Researcher: The target is a transposase family protein from Cyanophyceae: MTYEQVKSLKSEDFKRLCGVRPDTFNEMLEVVRSLHRTKQKTGRPGKLSLEDQLLMTLEYWREYRTYFHIGQSWGVNESTAYRIIRKIEDTLTKSAYLLFFG

The starting nanobody, numbered sequentially rather than by an antibody scheme, is: EVQLVESGGGVVQPGRSLRLSCAASGFTISDYIMHWVRQAPGKGLEWIGNIYPRRSTYYNPSLKSLVTISRDDSTNTLYLQMNSLRAEDTAIYYCARQGNLFEDDFRRPIDSWGKGTLVTVSS

Predicted starting complex, target first:
Amino acid sequence: MTYEQVKSLKSEDFKRLCGVRPDTFNEMLEVVRSLHRTKQKTGRPGKLSLEDQLLMTLEYWREYRTYFHIGQSWGVNESTAYRIIRKIEDTLTKSAYLLFFG
Amino acid sequence: EVQLVESGGGVVQPGRSLRLSCAASGFTISDYIMHWVRQAPGKGLEWIGNIYPRRSTYYNPSLKSLVTISRDDSTNTLYLQMNSLRAEDTAIYYCARQGNLFEDDFRRPIDSWGKGTLVTVSS
């Protein structure tokens, strides 16, 4: 499910579908935005927003699904799903490194 | 009741390899981002790397070629493999748990630490 489909849900329902509470999601999203603001938002139809990229990554962590299956459900090829998930993980790692040692 | 217990440290000769273990109890290790960190005598903490629930690993660029992080979910144990050890690798090595990705404490970088295991690289 895309961010546009879930963003208005009650907190309980958002958590059941996405795995995290809306407040937690927004905190993670702010980390991702702050470390990857070298580009404009993607905005284009069929392209994944940063919100959707984070949702994809949360889905990957929770589900025993391959990058191929995640890609199919999100309308991107396997290599794109892999790159997105790796980018989000690298970003969250850099955030943890800064908080841990910063 | 969360506990992290490192082991496998000791005195090793330069050029040798060593594998450290971190036995976790009170939680399922695959639900968390786990980290290895070290502290050399008289120095600050140095982040070594981490491992995600699906086993993706990320490393400090300066250590990337020397270390490997892995995990055994059946024994709830985190590992650090270190190769080609040098005198500058002498340190106390810690495993650390980052807050659960699906809990409200995401912003806390580390919520549990082990007591550390000393590695001394010396002739």
């Amino acid at each position: 499910m895309t961010y546009e489909q879930v963003k208005s849900l009650k907190s309980e329902d958002f958590k059941r579908l996405c795995g995290v509470r809306p407040d937690t999601f927004n905190e993670m999203l702010e980390v991702v935005r702050s470390l990857h603001r070298t580009k404009q938002k993607t905005g284009r139809p069929g392209k994944l927003s940063l919100e959707d990229q984070l949702l994809m990554t949360l889905e990957y962590w929770r589900e025993y699904r391959t990058y191929f299956h995640i890609g199919q459900s999100w309308g991107v090829n396997e290599s794109t799903a892999y790159r997105i998930i790796r980018k989000i993980e690298d970003t969250l790692t850099k955030s943890a490194y800064l908080l841990f040692f910063g | 009741e969360v506990q992290l217990v490192e082991s496998g440290g000791g005195v090793v000769q330069p050029g040798r390899s060593l594998r450290l273990s971190c036995a976790a109890s009170g939680f399922t290790i695959s639900d968390y981002i786990m980290h290895w960190v070290r502290q050399a005598p008289g120095k600050g903490l140095e982040w070594i790397g981490n491992i995600y629930p699906r086993r993706s690993t990320y490393y400090n660029p300066s250590l990337k070629s020397l270390v490997t992080i892995s995990r055994d979910d059946s024994t709830n144990t985190l590992y650090l493999q270190m190769n080609s050890l040098r005198a500058e690798d002498t340190a106390i090595y810690y495993c650390a748990r980052q807050g659960n990705l699906f809990e409200d404490d995401f912003r806390r970088p580390i919520d549990s630490w082990g007591k550390g295991t000393l590695v001394t690289v010396s002739s």

Modeller: Every structure and effect on binding here is computationally predicted, not measured.

Researcher: The first round combines N50E and F102Y. The binder's Asn50, in CDR2, hydrogen-bonds to target Thr93, while Phe102, in CDR3, rests against target Gly19, Val20, Trp61 and Arg62. What happens?

Modeller: The pair scores far below the starting design and is dropped. No reliable pose emerges, so neither the added charge nor the added hydroxyl can be singled out.

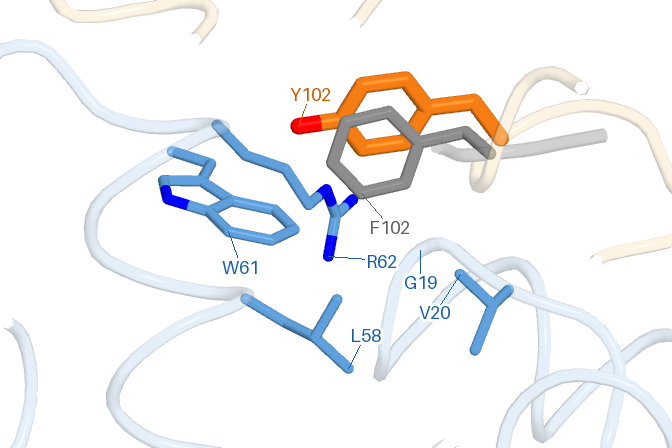
F102Y, with the old side chain gray, the new one orange, and target Gly19, Val20, Leu58, Trp61 and Arg62 blue. The close-ups each come from a single predicted structure, whose polar contacts are dashed; a bond that most other predictions lack is treated as absent in the text.

Researcher: What about Y58F in CDR2? Tyr58 lies against target Arg86, Glu89 and Asp90, and hydrogen-bonds to Arg86 and Glu89.

Modeller: It ranks level with the start, so Tyr58 stays. Phenylalanine loses the hydrogen bonds but keeps the packing and adds target Thr93, suggesting that the ring matters more than the hydroxyl.

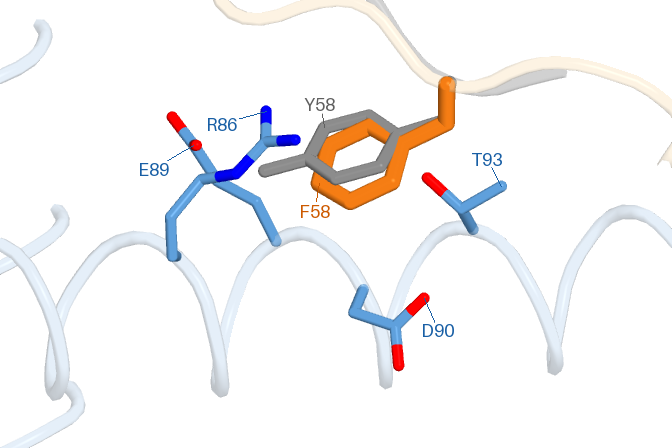
Y58F beside target Arg86, Glu89, Asp90 and Thr93.

Researcher: In CDR3, Leu101 touches target Trp61. How does L101I fare?

Modeller: It scores above the start and becomes the best design so far. Ile101 keeps that contact and also reaches target Met28. Branching nearer the backbone may fit this hydrophobic patch better.

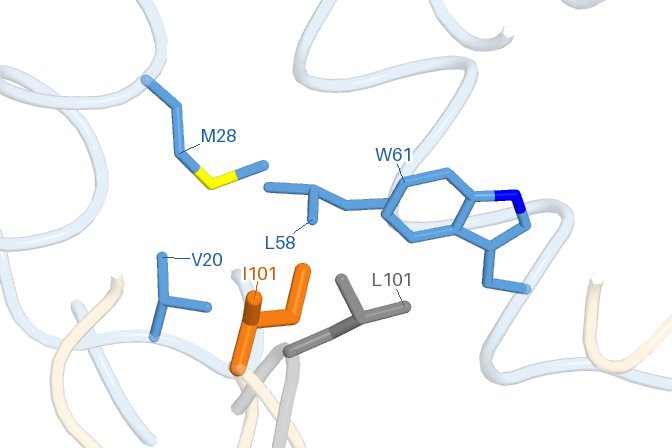
L101I with target Val20, Met28, Leu58 and Trp61.

Researcher: On that design, R54V changes a CDR2 arginine that hydrogen-bonds to the backbone of target Tyr60, Glu63 and Arg65 and leans on Tyr60 and Tyr64.

Modeller: Valine ranks lower and is not kept. It touches target Tyr60, Trp61 and Tyr64, but its short, nonpolar side chain cannot supply those hydrogen bonds, which probably explains the drop.

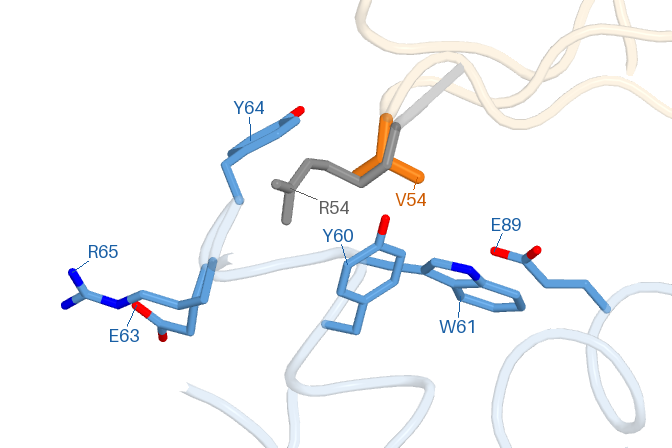
R54V among target Tyr60, Trp61, Glu63, Tyr64 and Arg65.

Researcher: And S56R? Ser56, also in CDR2, hydrogen-bonds to target Glu89.

Modeller: That scores far below the best design so far. Arg56 hydrogen-bonds to target Tyr82 and touches Glu89, but sits near the positive charge of target Arg86, and the binder's Tyr58 loses its packing against Arg86. Repulsion and crowding may both contribute.

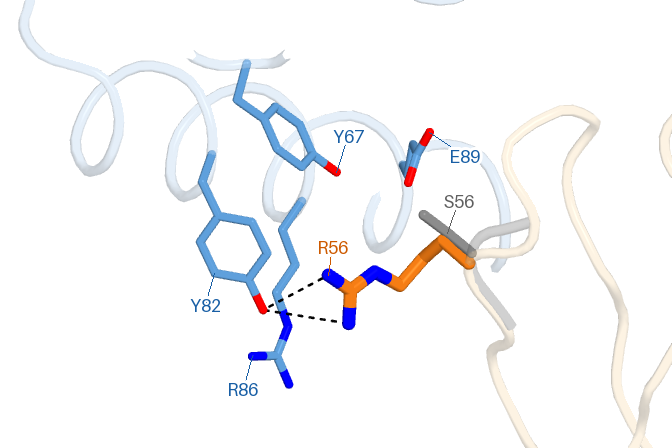
S56R near target Tyr67, Tyr82, Arg86 and Glu89.

Researcher: R54D puts an acid where arginine bonds to the target backbone at Tyr60, Glu63 and Arg65. Where does it rank?

Modeller: Far lower, with no dependable pose. Backbone carbonyls need a hydrogen-bond donor, so a short, negative side chain is plausibly a poor partner.

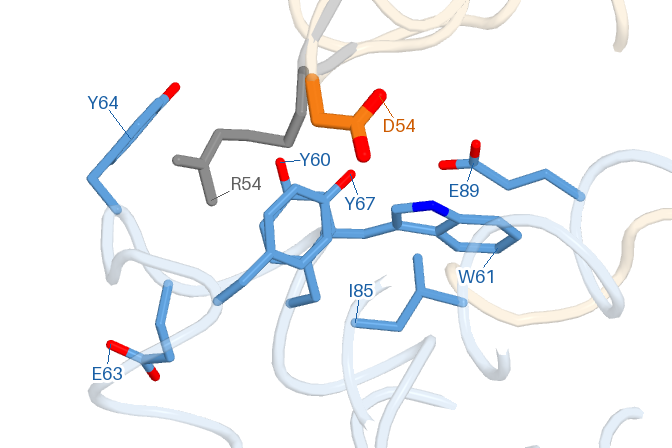
R54D laid onto the earlier design's pose, with target Tyr60, Trp61, Glu63, Tyr64 and Glu89.

Researcher: R54W swaps the same arginine, which also lies against target Tyr60 and Tyr64, for a large aromatic ring.

Modeller: This too scores far below the best design so far, and Arg54 stays. The binder's placement is uncertain, but a rigid indole presumably cannot reproduce arginine's spread of hydrogen bonds.

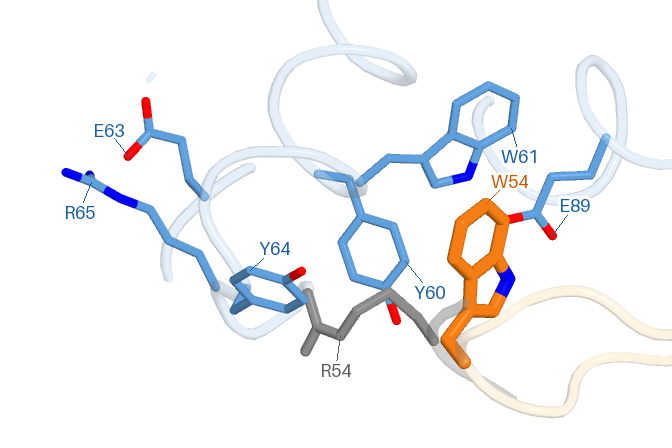
R54W with target Tyr60, Trp61, Glu63, Tyr64 and Arg65.

Researcher: Y58F returns, now alongside Ile101. Here Tyr58 hydrogen-bonds to target Glu89 and the Arg86 backbone, and packs against both residues and Asp90.

Modeller: The ranking is essentially unchanged, and tyrosine is retained. Phe58 covers those target residues plus Thr93, again pointing to packing as the main job here.

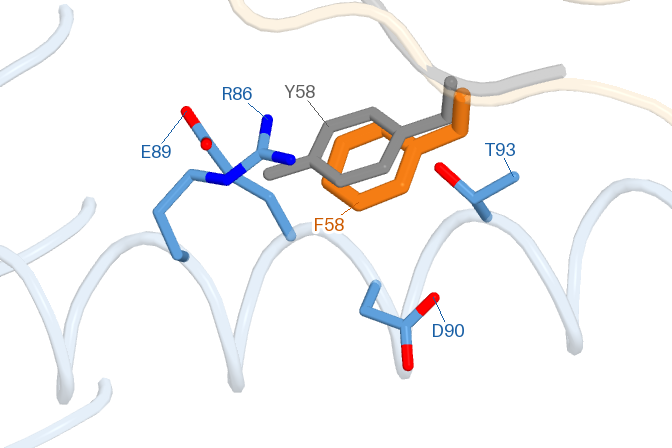
Y58F against target Arg86, Glu89, Asp90 and Thr93.

Researcher: What does S56F do in place of the serine that bonds to target Glu89?

Modeller: It ranks lower and is discarded. Phe56 reaches target Tyr67, Tyr82 and Arg86, but the hydrogen bond goes, and binder Tyr58 again loses its packing on Arg86. Both large replacements seem to intrude on their neighbour.

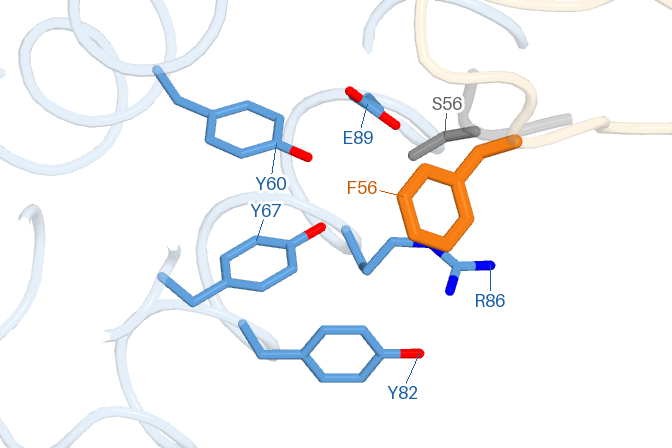
S56F amid target Tyr60, Tyr67, Tyr82, Arg86 and Glu89.

Researcher: Ile110 in CDR3 sits against target Phe100. How about I110Y?

Modeller: It scores on a par with the best design so far and is not adopted. Tyr110 meets the same target residue, so the larger side chain finds no new partner.

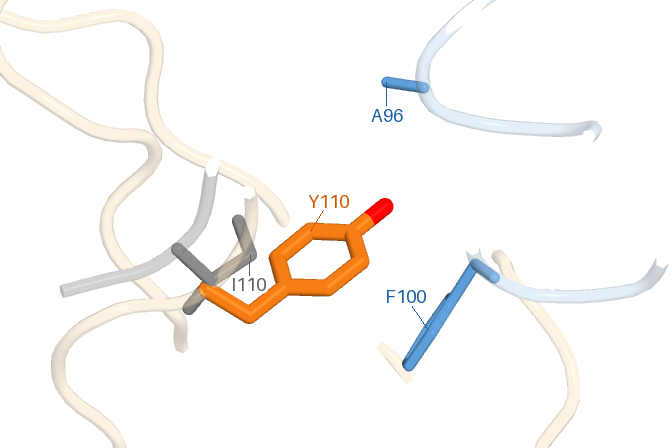
I110Y beside target Ala96 and Phe100.

Researcher: D104G removes a CDR3 side chain that only grazes target Thr24 in this design.

Modeller: The rank holds steady, and Asp104 remains. Glycine just brushes target Arg21 and Thr24; apparently there is little contact to lose at this stage.

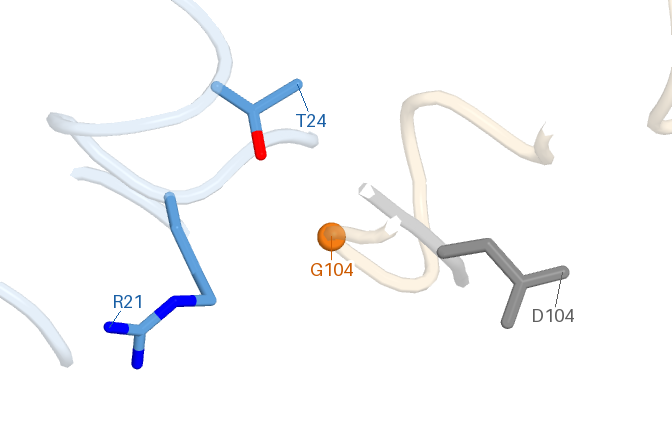
D104G near target Arg21 and Thr24.

Researcher: This round pairs R54Y with R107K. Arg54 bonds to the target backbone around Tyr60, and Arg107, in CDR3, forms a salt bridge with target Glu27.

Modeller: Together they score below the best design so far, so both arginines stay. Tyr54 touches target Tyr60 and Trp61 without the backbone bonds, and Lys107 touches Glu27 without the salt bridge. Earlier rounds make position 54 a suspect, but the effects are not separated.

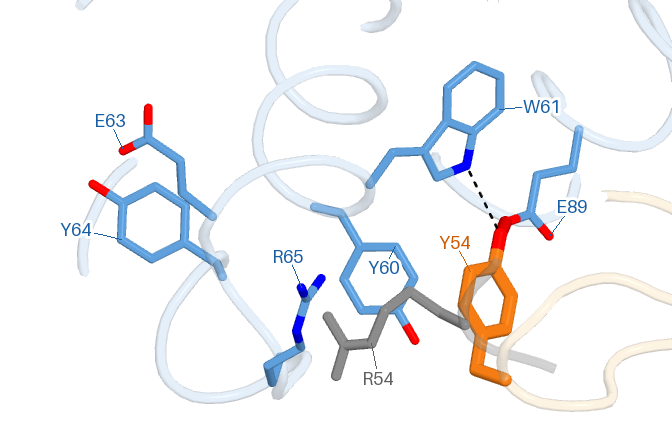
R54Y with target Tyr60, Trp61, Glu63, Tyr64 and Arg65.

Researcher: What follows from Y58D, replacing the ring that covers target Arg86, Glu89 and Asp90?

Modeller: It ranks far lower and yields no trustworthy pose. Losing the ring while placing an acid near the target's own acids is a likely cause.

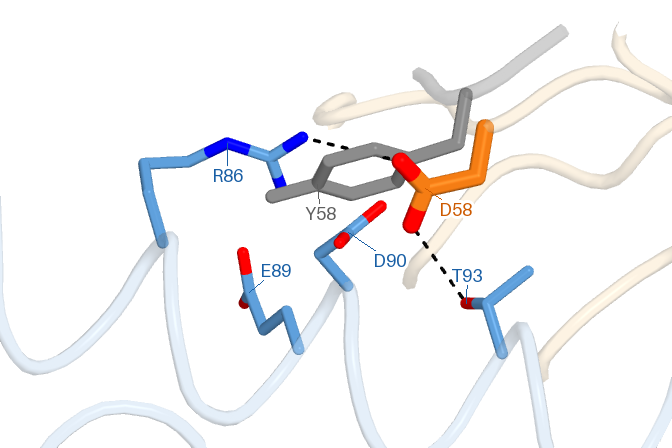
Y58D beside target Arg86, Glu89, Asp90 and Thr93.

Researcher: Pro53 in CDR2 has no consistent contact with the target. How does P53M do?

Modeller: It scores far above the best design so far and takes its place. Met53 packs against target Trp61, and binder Arg54 gains contact with that ring too. A flexible, hydrophobic side chain probably helps enclose the tryptophan, though removing proline might also relax the loop.

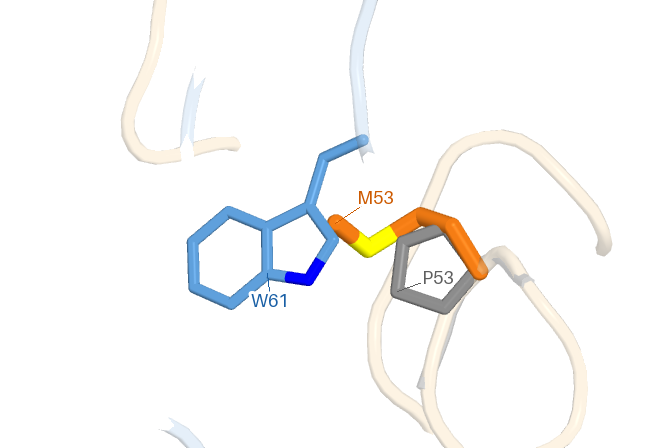
P53M next to target Trp61.

Researcher: With Met53 carried forward, R107Y replaces the arginine that pairs with target Glu27.

Modeller: The two designs rank about equally, and Arg107 stays. Tyr107 rests on target Met28 instead, so either the salt bridge adds little or the new packing offsets its loss.

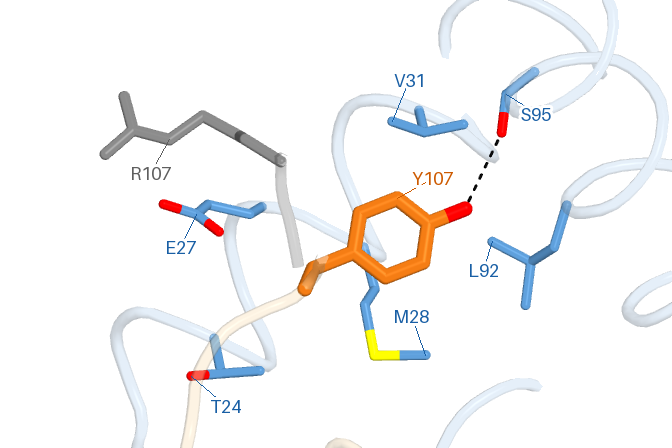
R107Y, with the old binder laid onto the new pose, near target Thr24, Glu27, Met28, Val31 and Leu92.

Researcher: Y58D comes up again with Met53 present. Tyr58 now contacts target Arg86, Glu89, Asp90 and Thr93.

Modeller: It scores below the best design so far and is set aside. Asp58 forms a salt bridge with target Arg86 and a hydrogen bond to Thr93, while binder Ser56 and Thr57 also engage Arg86. These gains seem not to repay the lost ring and the like charge near target Asp90.

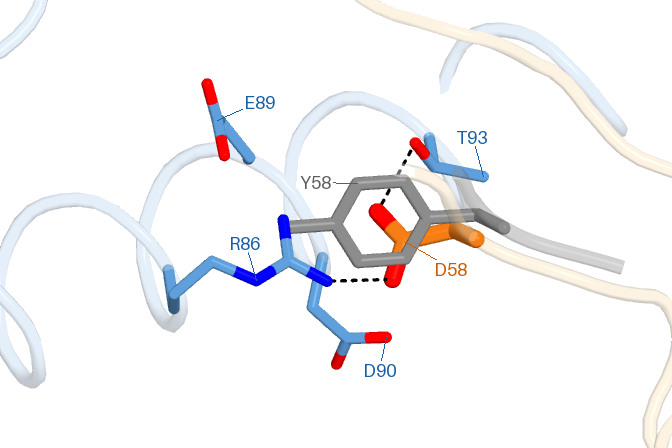
Y58D among target Arg86, Glu89, Asp90 and Thr93.

Researcher: What about P109I with I110F in CDR3? Pro109 touches target Leu99, and Ile110 touches target Phe100.

Modeller: The pair ranks higher and becomes the best design so far. Ile109 meets target Ala96, and Phe110 spans target Phe100 and Phe101. Elsewhere, binder Leu45 gains contact with Phe100, and binder Asp104 with target Thr24 and the Arg21 backbone. Fuller coverage of the hydrophobic helix may be the reason, but neither change can claim the credit alone.

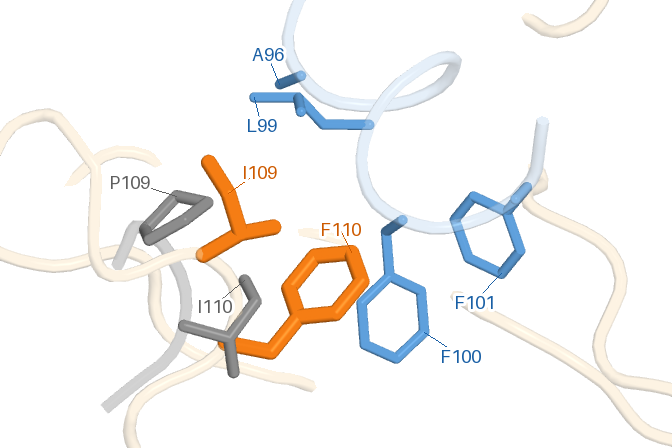
P109I and I110F with target Ala96, Leu99, Phe100 and Phe101.

Researcher: From there, I101L comes with F110L. Ile101 contacts target Met28 and Trp61, and Phe110 contacts target Phe100 and Phe101.

Modeller: This combination ranks lower and is dropped. Leu101 keeps the same partners, but Leu110 loses target Phe101, and binder Asp104 loses its hydrogen bonds to target Arg21 and Thr24. Either change could be responsible, and the contacts here do not explain the earlier preference for Ile101.

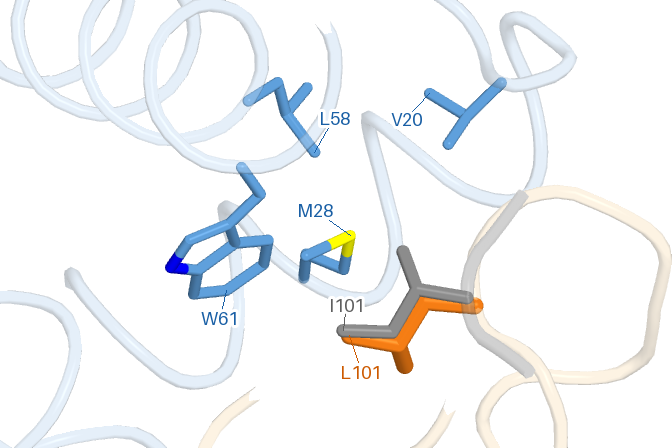
I101L with target Val20, Met28, Leu58 and Trp61.

Researcher: Which design ranks highest overall?

Modeller: The one carrying P53M, L101I, P109I and I110F. It scores far above the start and has a confidently predicted interface: EVQLVESGGGVVQPGRSLRLSCAASGFTISDYIMHWVRQAPGKGLEWIGNIYMRRSTYYNPSLKSLVTISRDDSTNTLYLQMNSLRAEDTAIYYCARQGNIFEDDFRRIFDSWGKGTLVTVSS

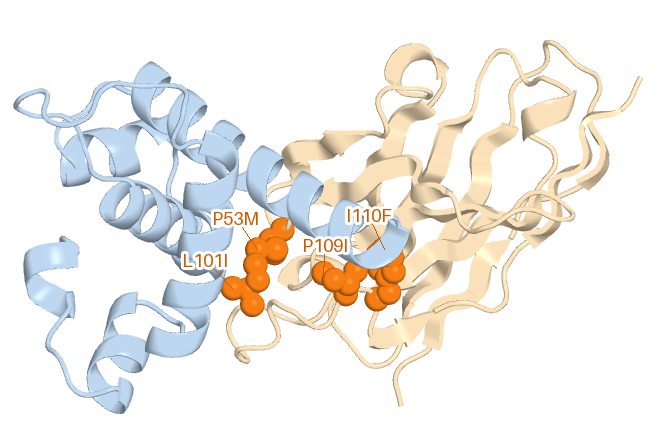
The whole final complex, with the target pale blue, the binder pale orange and the side chains that differ from the start as orange spheres.

Researcher: What does this target want from a binder?

Modeller: The predictions favor hydrophobic coverage of two areas. Around target Trp61 and Met28, they prefer methionine at binder position 53 and isoleucine at 101, alongside the binder's Tyr52, Phe102 and Phe106. On the target helix bearing Ala96, Phe100 and Phe101, they prefer binder Ile109 and Phe110 as a pair, next to the untested framework residues Val37, Leu45, Trp47 and Trp113.

In CDR2, they favor arginine at 54 to bond with the target backbone, a small serine at 56, and an aromatic ring at 58, with or without its hydroxyl. Binder positions 104 and 107 tolerate the single changes tried. The predictions argue against replacing Arg54, adding bulk at 56, putting an acid at 58, or combining N50E with F102Y.